Q: The target is a DUF2288 domain-containing protein from Pseudomonadota.

Target sequence: MTNPKEILRAKVNLETAQMQWREMQRYFASGAAIFVAPELDLVETAYQMSEDNAPLISQWMAAGQFGKVTDEQAQVWWDADAVLWAVVVSPWVLVQPAGDDN

Starting minibinder: QPKKLSKEEAKELFYEIIGKYEEPSENMVEIVVMQIEDMSEEETKSFLMENEGVSEEVSEAFVAEYYA

A model of the two together, with the target as the first chain:
């Protein structure tokens, strides 16, 4: 029934939260914040990162789907008072644009 | 004037200087090199000390070579 990988994915899913970008400036300032593109599954991304899947992380980086939160992006999110999905994969905080849902 | 190491050169330097004291995970190295790319020398030193738990002495050694 329960295999270890499914347990880890469920744990990541439970630890994922929506947060306002303006409340995350310490993570951005310290370089701990990592951008995850909206087309990626944030929970799967965090899981693969926790598994040290460096080849997959590198593929995402090369595709622009996983990377640095740029100063430009940070300013856009600040001005918009954006809400993002966030999950911690220590020492990093992964942030993904949340959909503009009602 | 600032010389910019290639990503592979930066990873090698990280293993050489910081890896001497503790074995980093592969994705740790990938992410560190990505995050420091746009940082100043002082920012990189602080980053290594705050986020990676690297001693001040080792952090200074890394940035001296990376920004040489």
């Amino acid at each position: 029934m329960t295999n270890p990988k499914e347990i880890l994915r469920a744990k990541v899913n439970l630890e994922t939260a929506q947060m306002q970008w303006r409340e995350m400036q310490r993570y951005f300032a310290s370089g701990a914040a990592i951008f995850v593109a909206p087309e990626l599954d944030l929970v799967e991304t965090a899981y693969q990162m926790s598994e040290d899947n460096a080849p997959l992380i590198s593929q995402w980086m090369a595709a622009g789907q996983f990377g640095k939160v740029t100063d430009e992006q940070a300013q856009v999110w600040w001005d918009a008072d954006a809400v993002l999905w966030a999950v911690v994969v220590s020492p990093w905080v992964l942030v993904q644009p949340a959909g503009d849902d009602n | 004037q600032p010389k910019k190491l290639s990503k592979e050169e930066a990873k090698e330097l990280f293993y050489e200087i910081i890896g001497k004291y503790e074995e980093p995970s592969e994705n740790m190295v990938e992410i560190v090199v990505m995050q420091i790319e746009d940082m100043s020398e002082e920012e990189t030193k602080s980053f290594l000390m705050e986020n990676e738990g690297v001693s001040e002495e080792v952090s200074e050694a890394f940035v001296a070579e990376y920004y040489a």

A: All structures and binding effects here are computed estimates that only experiments could confirm.

Q: The first round makes E26Q and E50I. In the binder's second helix, Glu26 touches target Ala54 and forms a backbone hydrogen bond with target Asp52, despite their like charges. Glu50, in the third helix, grazes target Ser30. Is the variant predicted to bind better, worse or the same?

A: Worse. It has no reliable docking position, so contacts cannot explain why. The starting design remains the template for further edits.

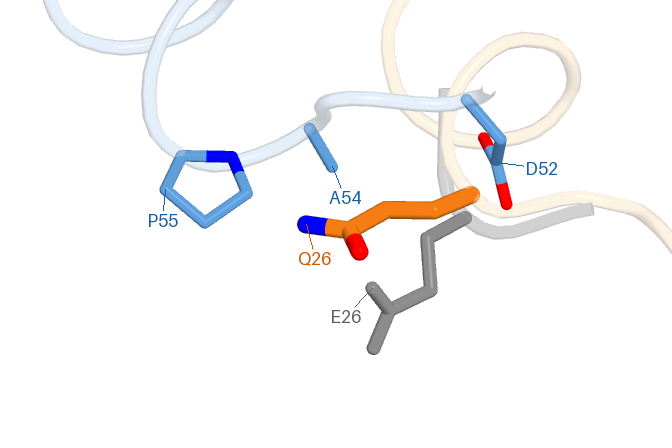
E26Q overlaid on the earlier pose near target Asp52 and Ala54, with old side chains gray, new ones orange and target residues blue. Here and below, any dashes link polar atoms that lie close in one sampled model; the text follows the consensus of the predictions, so the two can differ.

Q: Next come E30L and Q35M, in the second helix. Glu30 hydrogen-bonds to target Ser58, while Gln35 bonds to target Gly31, Ala33 and Lys68. What happens to the complex's predicted strength?

A: It rises, and both edits enter the template. Leu30 rests on target Ala54, and Met35 on target Ile34, Lys68 and Trp92. Burying nonpolar surface probably outweighs the lost hydrogen bonds, including one from binder Asn51 to target Ser30.

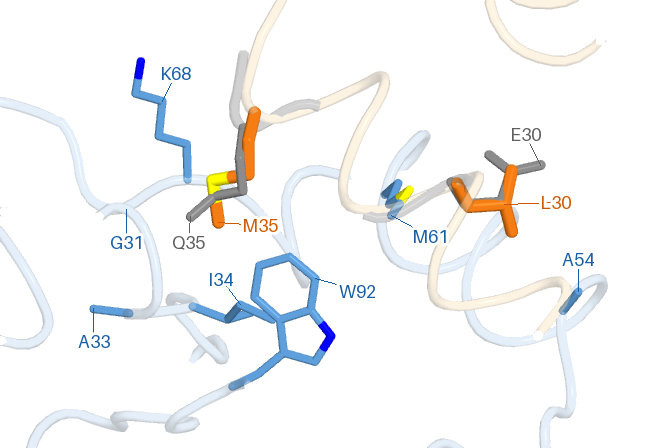
Q35M and E30L with target Ile34, Ala54, Lys68 and Trp92.

Q: Loop residue Ser25 brushes target Asp52, and Leu30 meets target Ala54. Do S25W and L30W make the binder less effective in the model?

A: Yes, far less. No convincing pose emerges; one or both tryptophans may be too bulky.

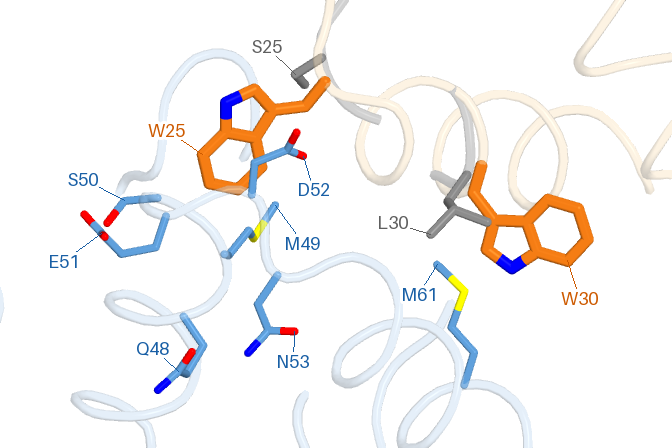
L30W and S25W overlaid on the earlier pose near target Asp52 and Met61.

Q: Met34, in the second helix, lies against target Met61 and Gly67. Is M34R predicted to be better, worse or the same?

A: Far worse, with no dependable pose. A charge probably suits this nonpolar patch poorly, especially a positive one near target Lys68.

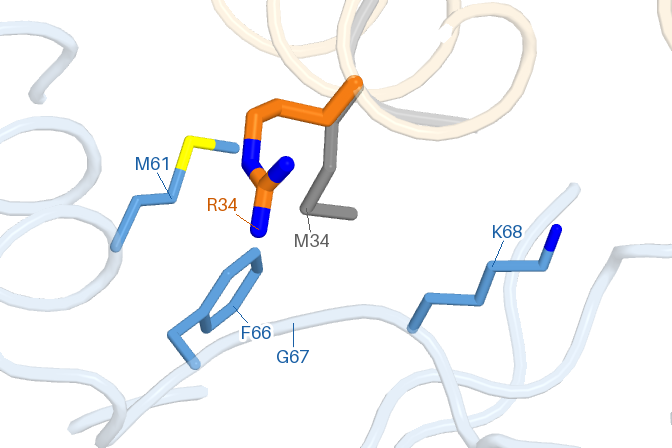
M34R overlaid on the earlier pose near target Met61, Gly67 and Lys68.

Q: In the same helix, Asn27 hydrogen-bonds to target Met49 and Asp52, and Ile31 nestles among target Ile34, Met49, Phe66 and Trp92. What do N27R and I31Y do to predicted binding?

A: They weaken it greatly, leaving the placement uncertain. Either larger side chain could crowd its site.

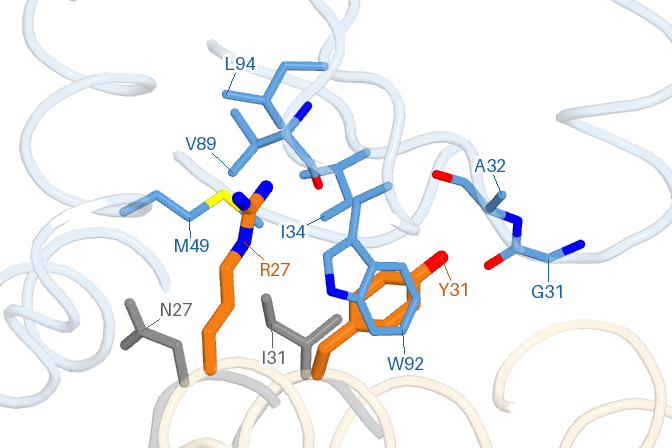
N27R and I31Y overlaid on the earlier pose near target Ile34, Met49 and Trp92.

Q: With Glu26 beside target Asp52 and Ala54, and Ile31 in that hydrophobic pocket, are E26N and I31W expected to impair binding?

A: Yes, severely, and again without a trustworthy pose. The pocket may be too small for an aromatic ring, though Asn26 could also contribute.

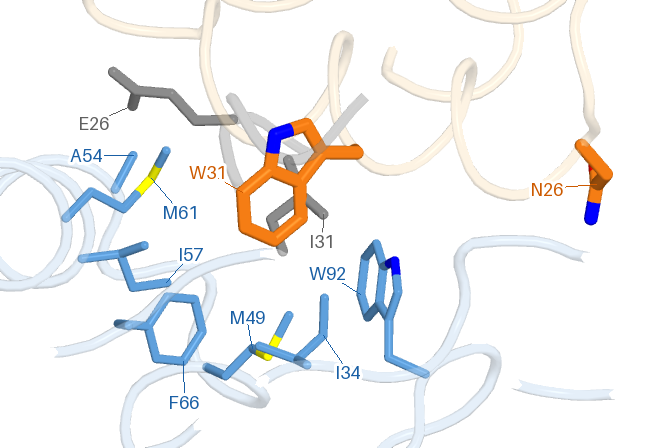
I31W and E26N with target Ile34, Ala54, Phe66 and Trp92.

Q: The binder's Glu52, in the third helix, leans on target Trp92. Is E52L predicted to be better, worse or the same?

A: Better, so it joins the template. Leu52 keeps that contact, and binder Asn51 regains its bond to target Ser30. Leucine is likely a more comfortable neighbor for the aromatic ring than a charged group.

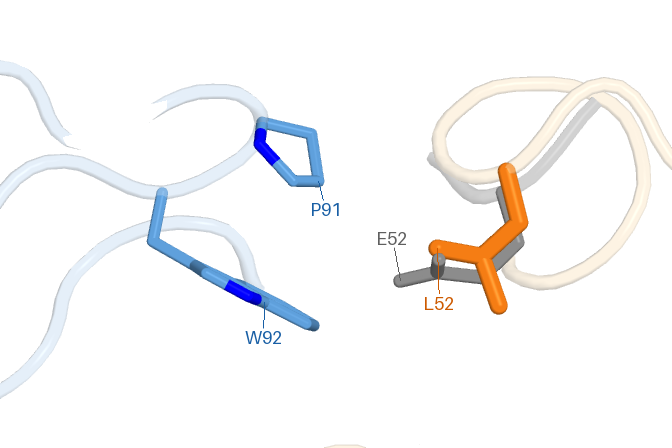
E52L beside target Pro91 and Trp92.

Q: Met34 covers target Met61 and Gly67, and Met35 now touches target Gly31 and Lys68. What do M34D and M35I do to computed strength?

A: They cut it sharply. Asp34 holds only target Met61, Ile35 shifts to target Trp92, and binder Ile31 loses target Ile34. Charge on a nonpolar patch and the loss of methionine's reach are both plausible causes.

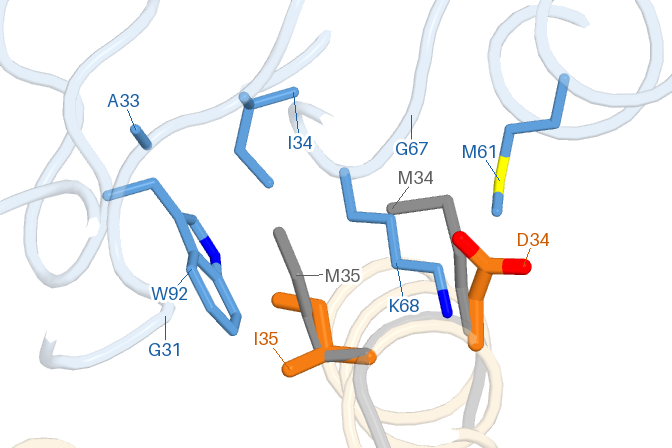
M35I and M34D with target Gly31, Met61, Lys68 and Trp92.

Q: Val32, in the second helix, touches target Trp92, and loop residue Asp38 forms a salt bridge with target Lys68. Do V32I and D38T lower predicted affinity?

A: Yes, greatly. Ile32 still meets the tryptophan, but Thr38 only skims the lysine, and binder Asn27 and Met28 lose contacts. The missing charge pair is a likely factor, though the extra bulk at 32 may matter too.

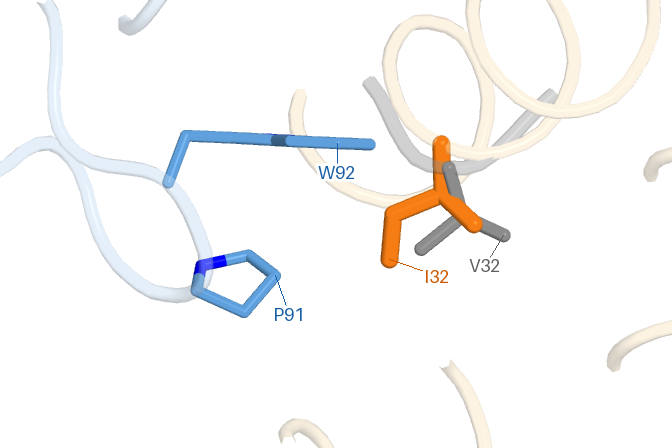
V32I near target Pro91 and Trp92, with the old binder overlaid on the new pose.

Q: Leu30 sits on target Ala54, and Ile31 on target Ile34, Phe66 and Trp92. Are L30A and I31V predicted to be better, worse or the same?

A: Far worse. Val31 keeps those partners and adds target Met61, but Ala30 loses target Ala54. The smaller side chains probably fill the interface less completely.

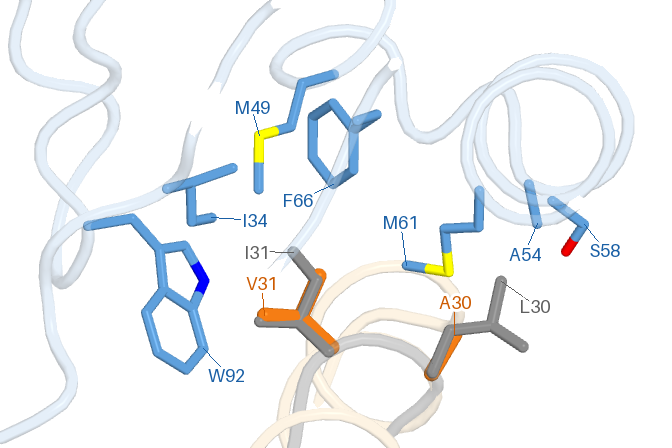
I31V and L30A with target Ile34, Ala54, Phe66 and Trp92.

Q: Glu26 meets target Asp52 and Ala54, and binder Leu52 meets target Trp92. How do E26H and L52P affect modelled strength?

A: They reduce it. His26 keeps both partners, whereas Pro52 has no lasting contact and binder Asn51 leaves target Ser30. Proline may distort the third helix, although its effect is not isolated.

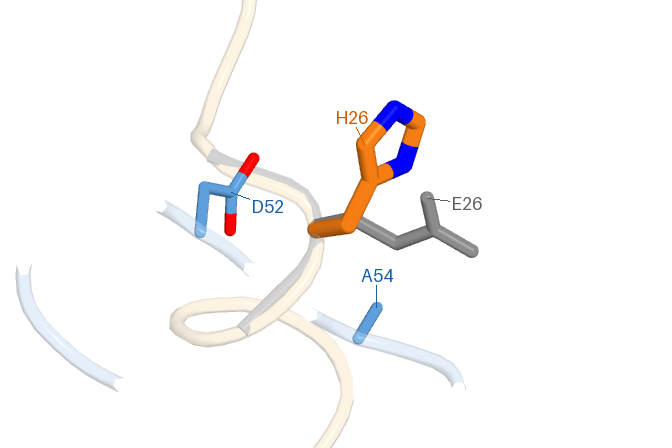
E26H beside target Asp52 and Ala54.

Q: Val32 contacts target Trp92, and Met35 contacts target Gly31 and Lys68. Are V32L and M35Q expected to make the binder less effective?

A: Yes, much less. Leu32 scarcely reaches the tryptophan, and Gln35 trades packing for hydrogen bonds to the backbone of target Gly31 and Ala33. Those may not repay the lost nonpolar contact.

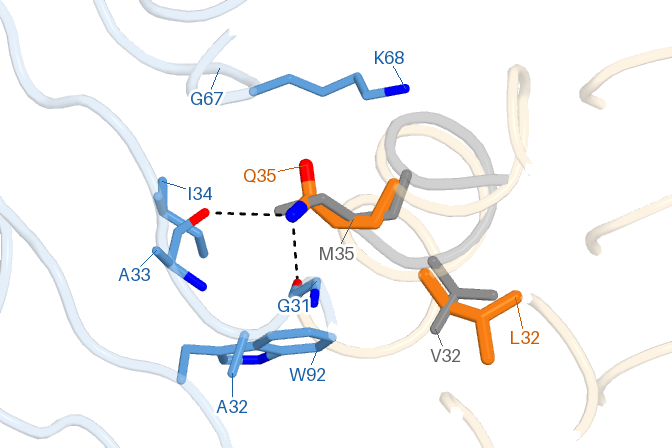
M35Q and V32L with target Gly31, Ala33, Lys68 and Trp92.

Q: Met28, in the second helix, rests on target Pro91 and Trp92. Is M28S predicted to be better, worse or the same?

A: About the same, so the template keeps methionine. Ser28 only grazes the tryptophan, suggesting that this packing adds little.

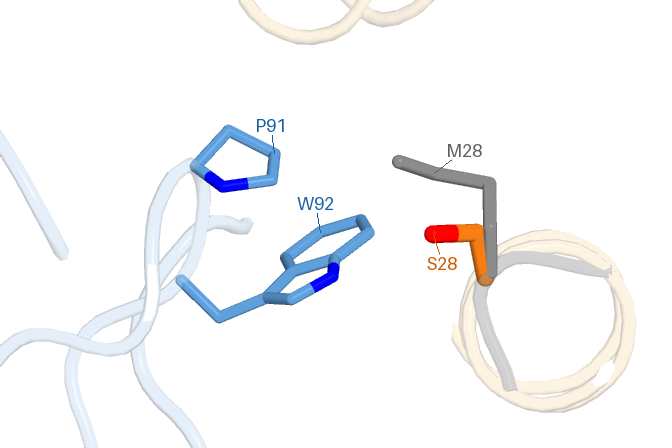
M28S beside target Pro91 and Trp92.

Q: Loop residue Glu22 has no stable target contact, while Asn27 bonds to target Met49 and Asp52 and touches target Ile57. What do E22Q and N27S do to predicted strength?

A: They increase it, and both are kept. Gln22 stays clear of the target. Ser27 retains only target Asp52, with both hydrogen bonds, and binder Ser25 settles against that aspartate. A compact donor may fit better, or removing a negative charge may help.

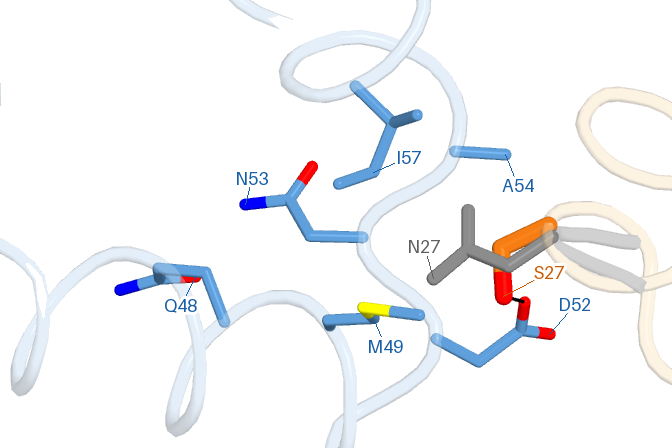
N27S with target Met49, Asp52 and Ile57.

Q: Lys7 and Lys11, in the first helix, make no persistent target contact. Do K7E and K11I hurt computed binding?

A: No, it is about equal, and the template stands. Neither replacement engages the target, which probably explains the tolerance.

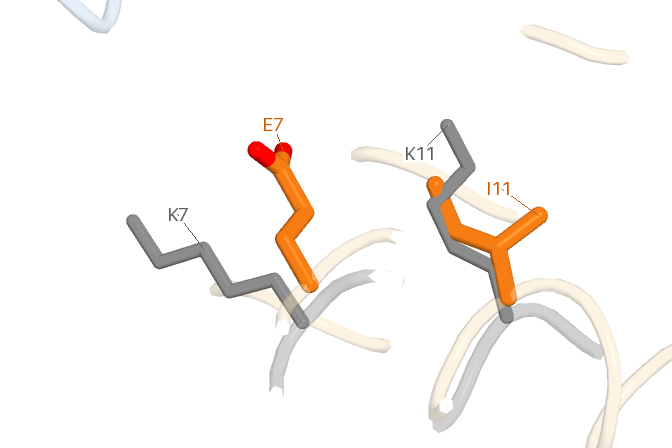
K7E and K11I, with no target residue close enough to draw.

Q: Gln1, at the binder's tip, and Ser46, in the third helix, also lack steady target contacts. Are Q1G and S46T predicted to be better, worse or the same?

A: Better, and both enter the template. Neither new residue gains a partner, so contacts do not explain the improvement.

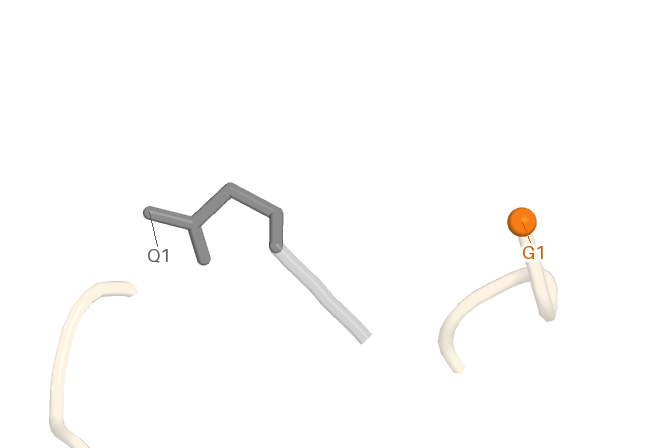
Q1G, with the old binder overlaid on the new pose and no target residue nearby.

Q: Met34 spans target Met61, Gly67 and Lys68, and Asp38 pairs with that lysine. What do M34Y and D38E do to modelled binding?

A: They weaken it greatly. Tyr34 keeps only target Met61, and Glu38 loses the salt bridge despite having the same charge. Shape and length seem to matter here, though the two effects cannot be separated.

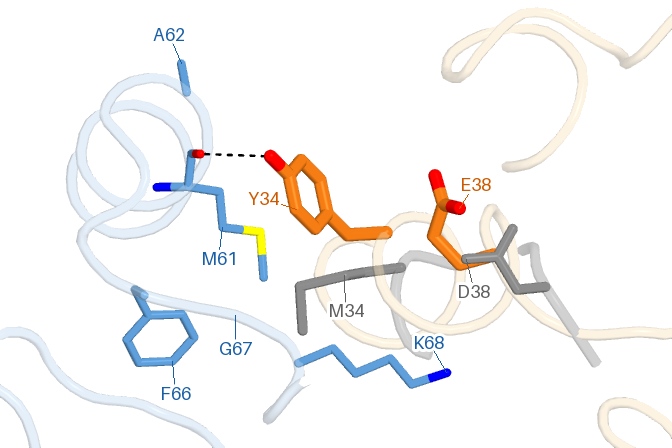
M34Y and D38E with target Met61, Gly67 and Lys68.

Q: Val32 sits against target Trp92, and loop residue Met39 brushes target Gly31. Are V32Q and M39R expected to make the binder less effective?

A: Yes, far less. Gln32 still touches the tryptophan, but Arg39 comes close to target Lys68, and binder Asp38 loses its salt bridge. Repulsion between the positive charges may be responsible, as may the longer, polar residue at 32.

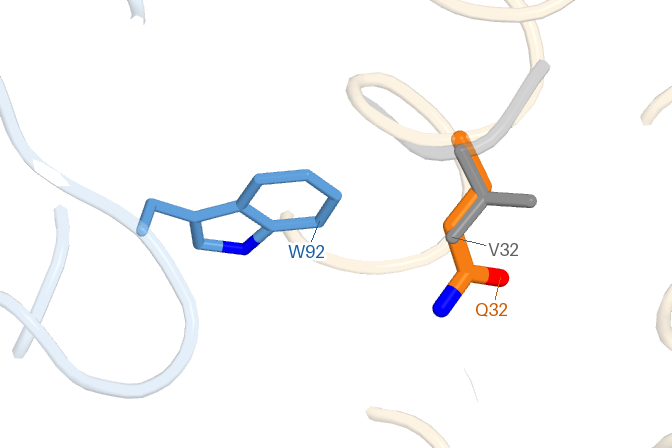
V32Q beside target Trp92.

Q: Which design is best overall?

A: The template carrying Q1G, E22Q, N27S, E30L, Q35M, S46T and E52L. It is predicted to bind far better than the starting design, with a confidently modelled interface.

Final sequence: GPKKLSKEEAKELFYEIIGKYQEPSESMVLIVVMMIEDMSEEETKTFLMENLGVSEEVSEAFVAEYYA

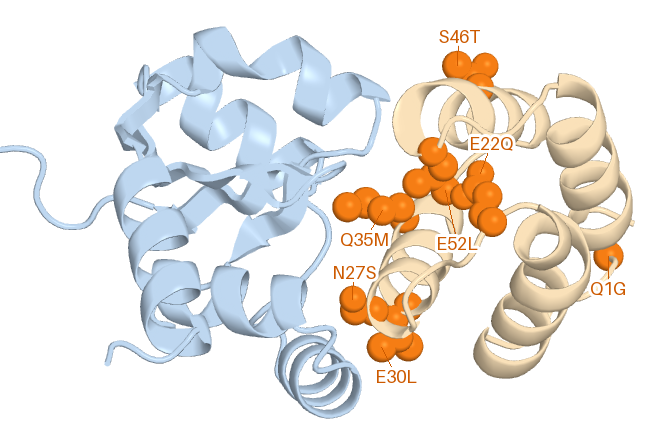
The final complex, with the target pale blue, the binder pale orange and side chains that differ from the start as orange spheres.

Q: What does this target want from a binder?

A: The predictions favor a helix with medium-sized nonpolar side chains: Ile31 in the pocket of target Ile34, Met49, Phe66 and Trp92, Val32 on that tryptophan, Leu30 on target Ala54, and flexible Met34 and Met35 across target Met61, Gly31 and Lys68. From the third helix, Phe47 also meets target Trp92, and leucine is preferred to glutamate at binder position 52.

Polar contacts flank this core. Ser27 and the backbone of Glu26 bond to target Asp52, Asp38 pairs with target Lys68, and Asn51 bonds to target Ser30. Binder positions 7, 11 and 28 appear tolerant.

The predictions disfavor charge at binder position 34. Less certainly, since those edits come in pairs, they also disfavor aromatic or smaller residues at 30 and 31, larger ones at 32, proline at 52, and changes that break the salt bridge to target Lys68.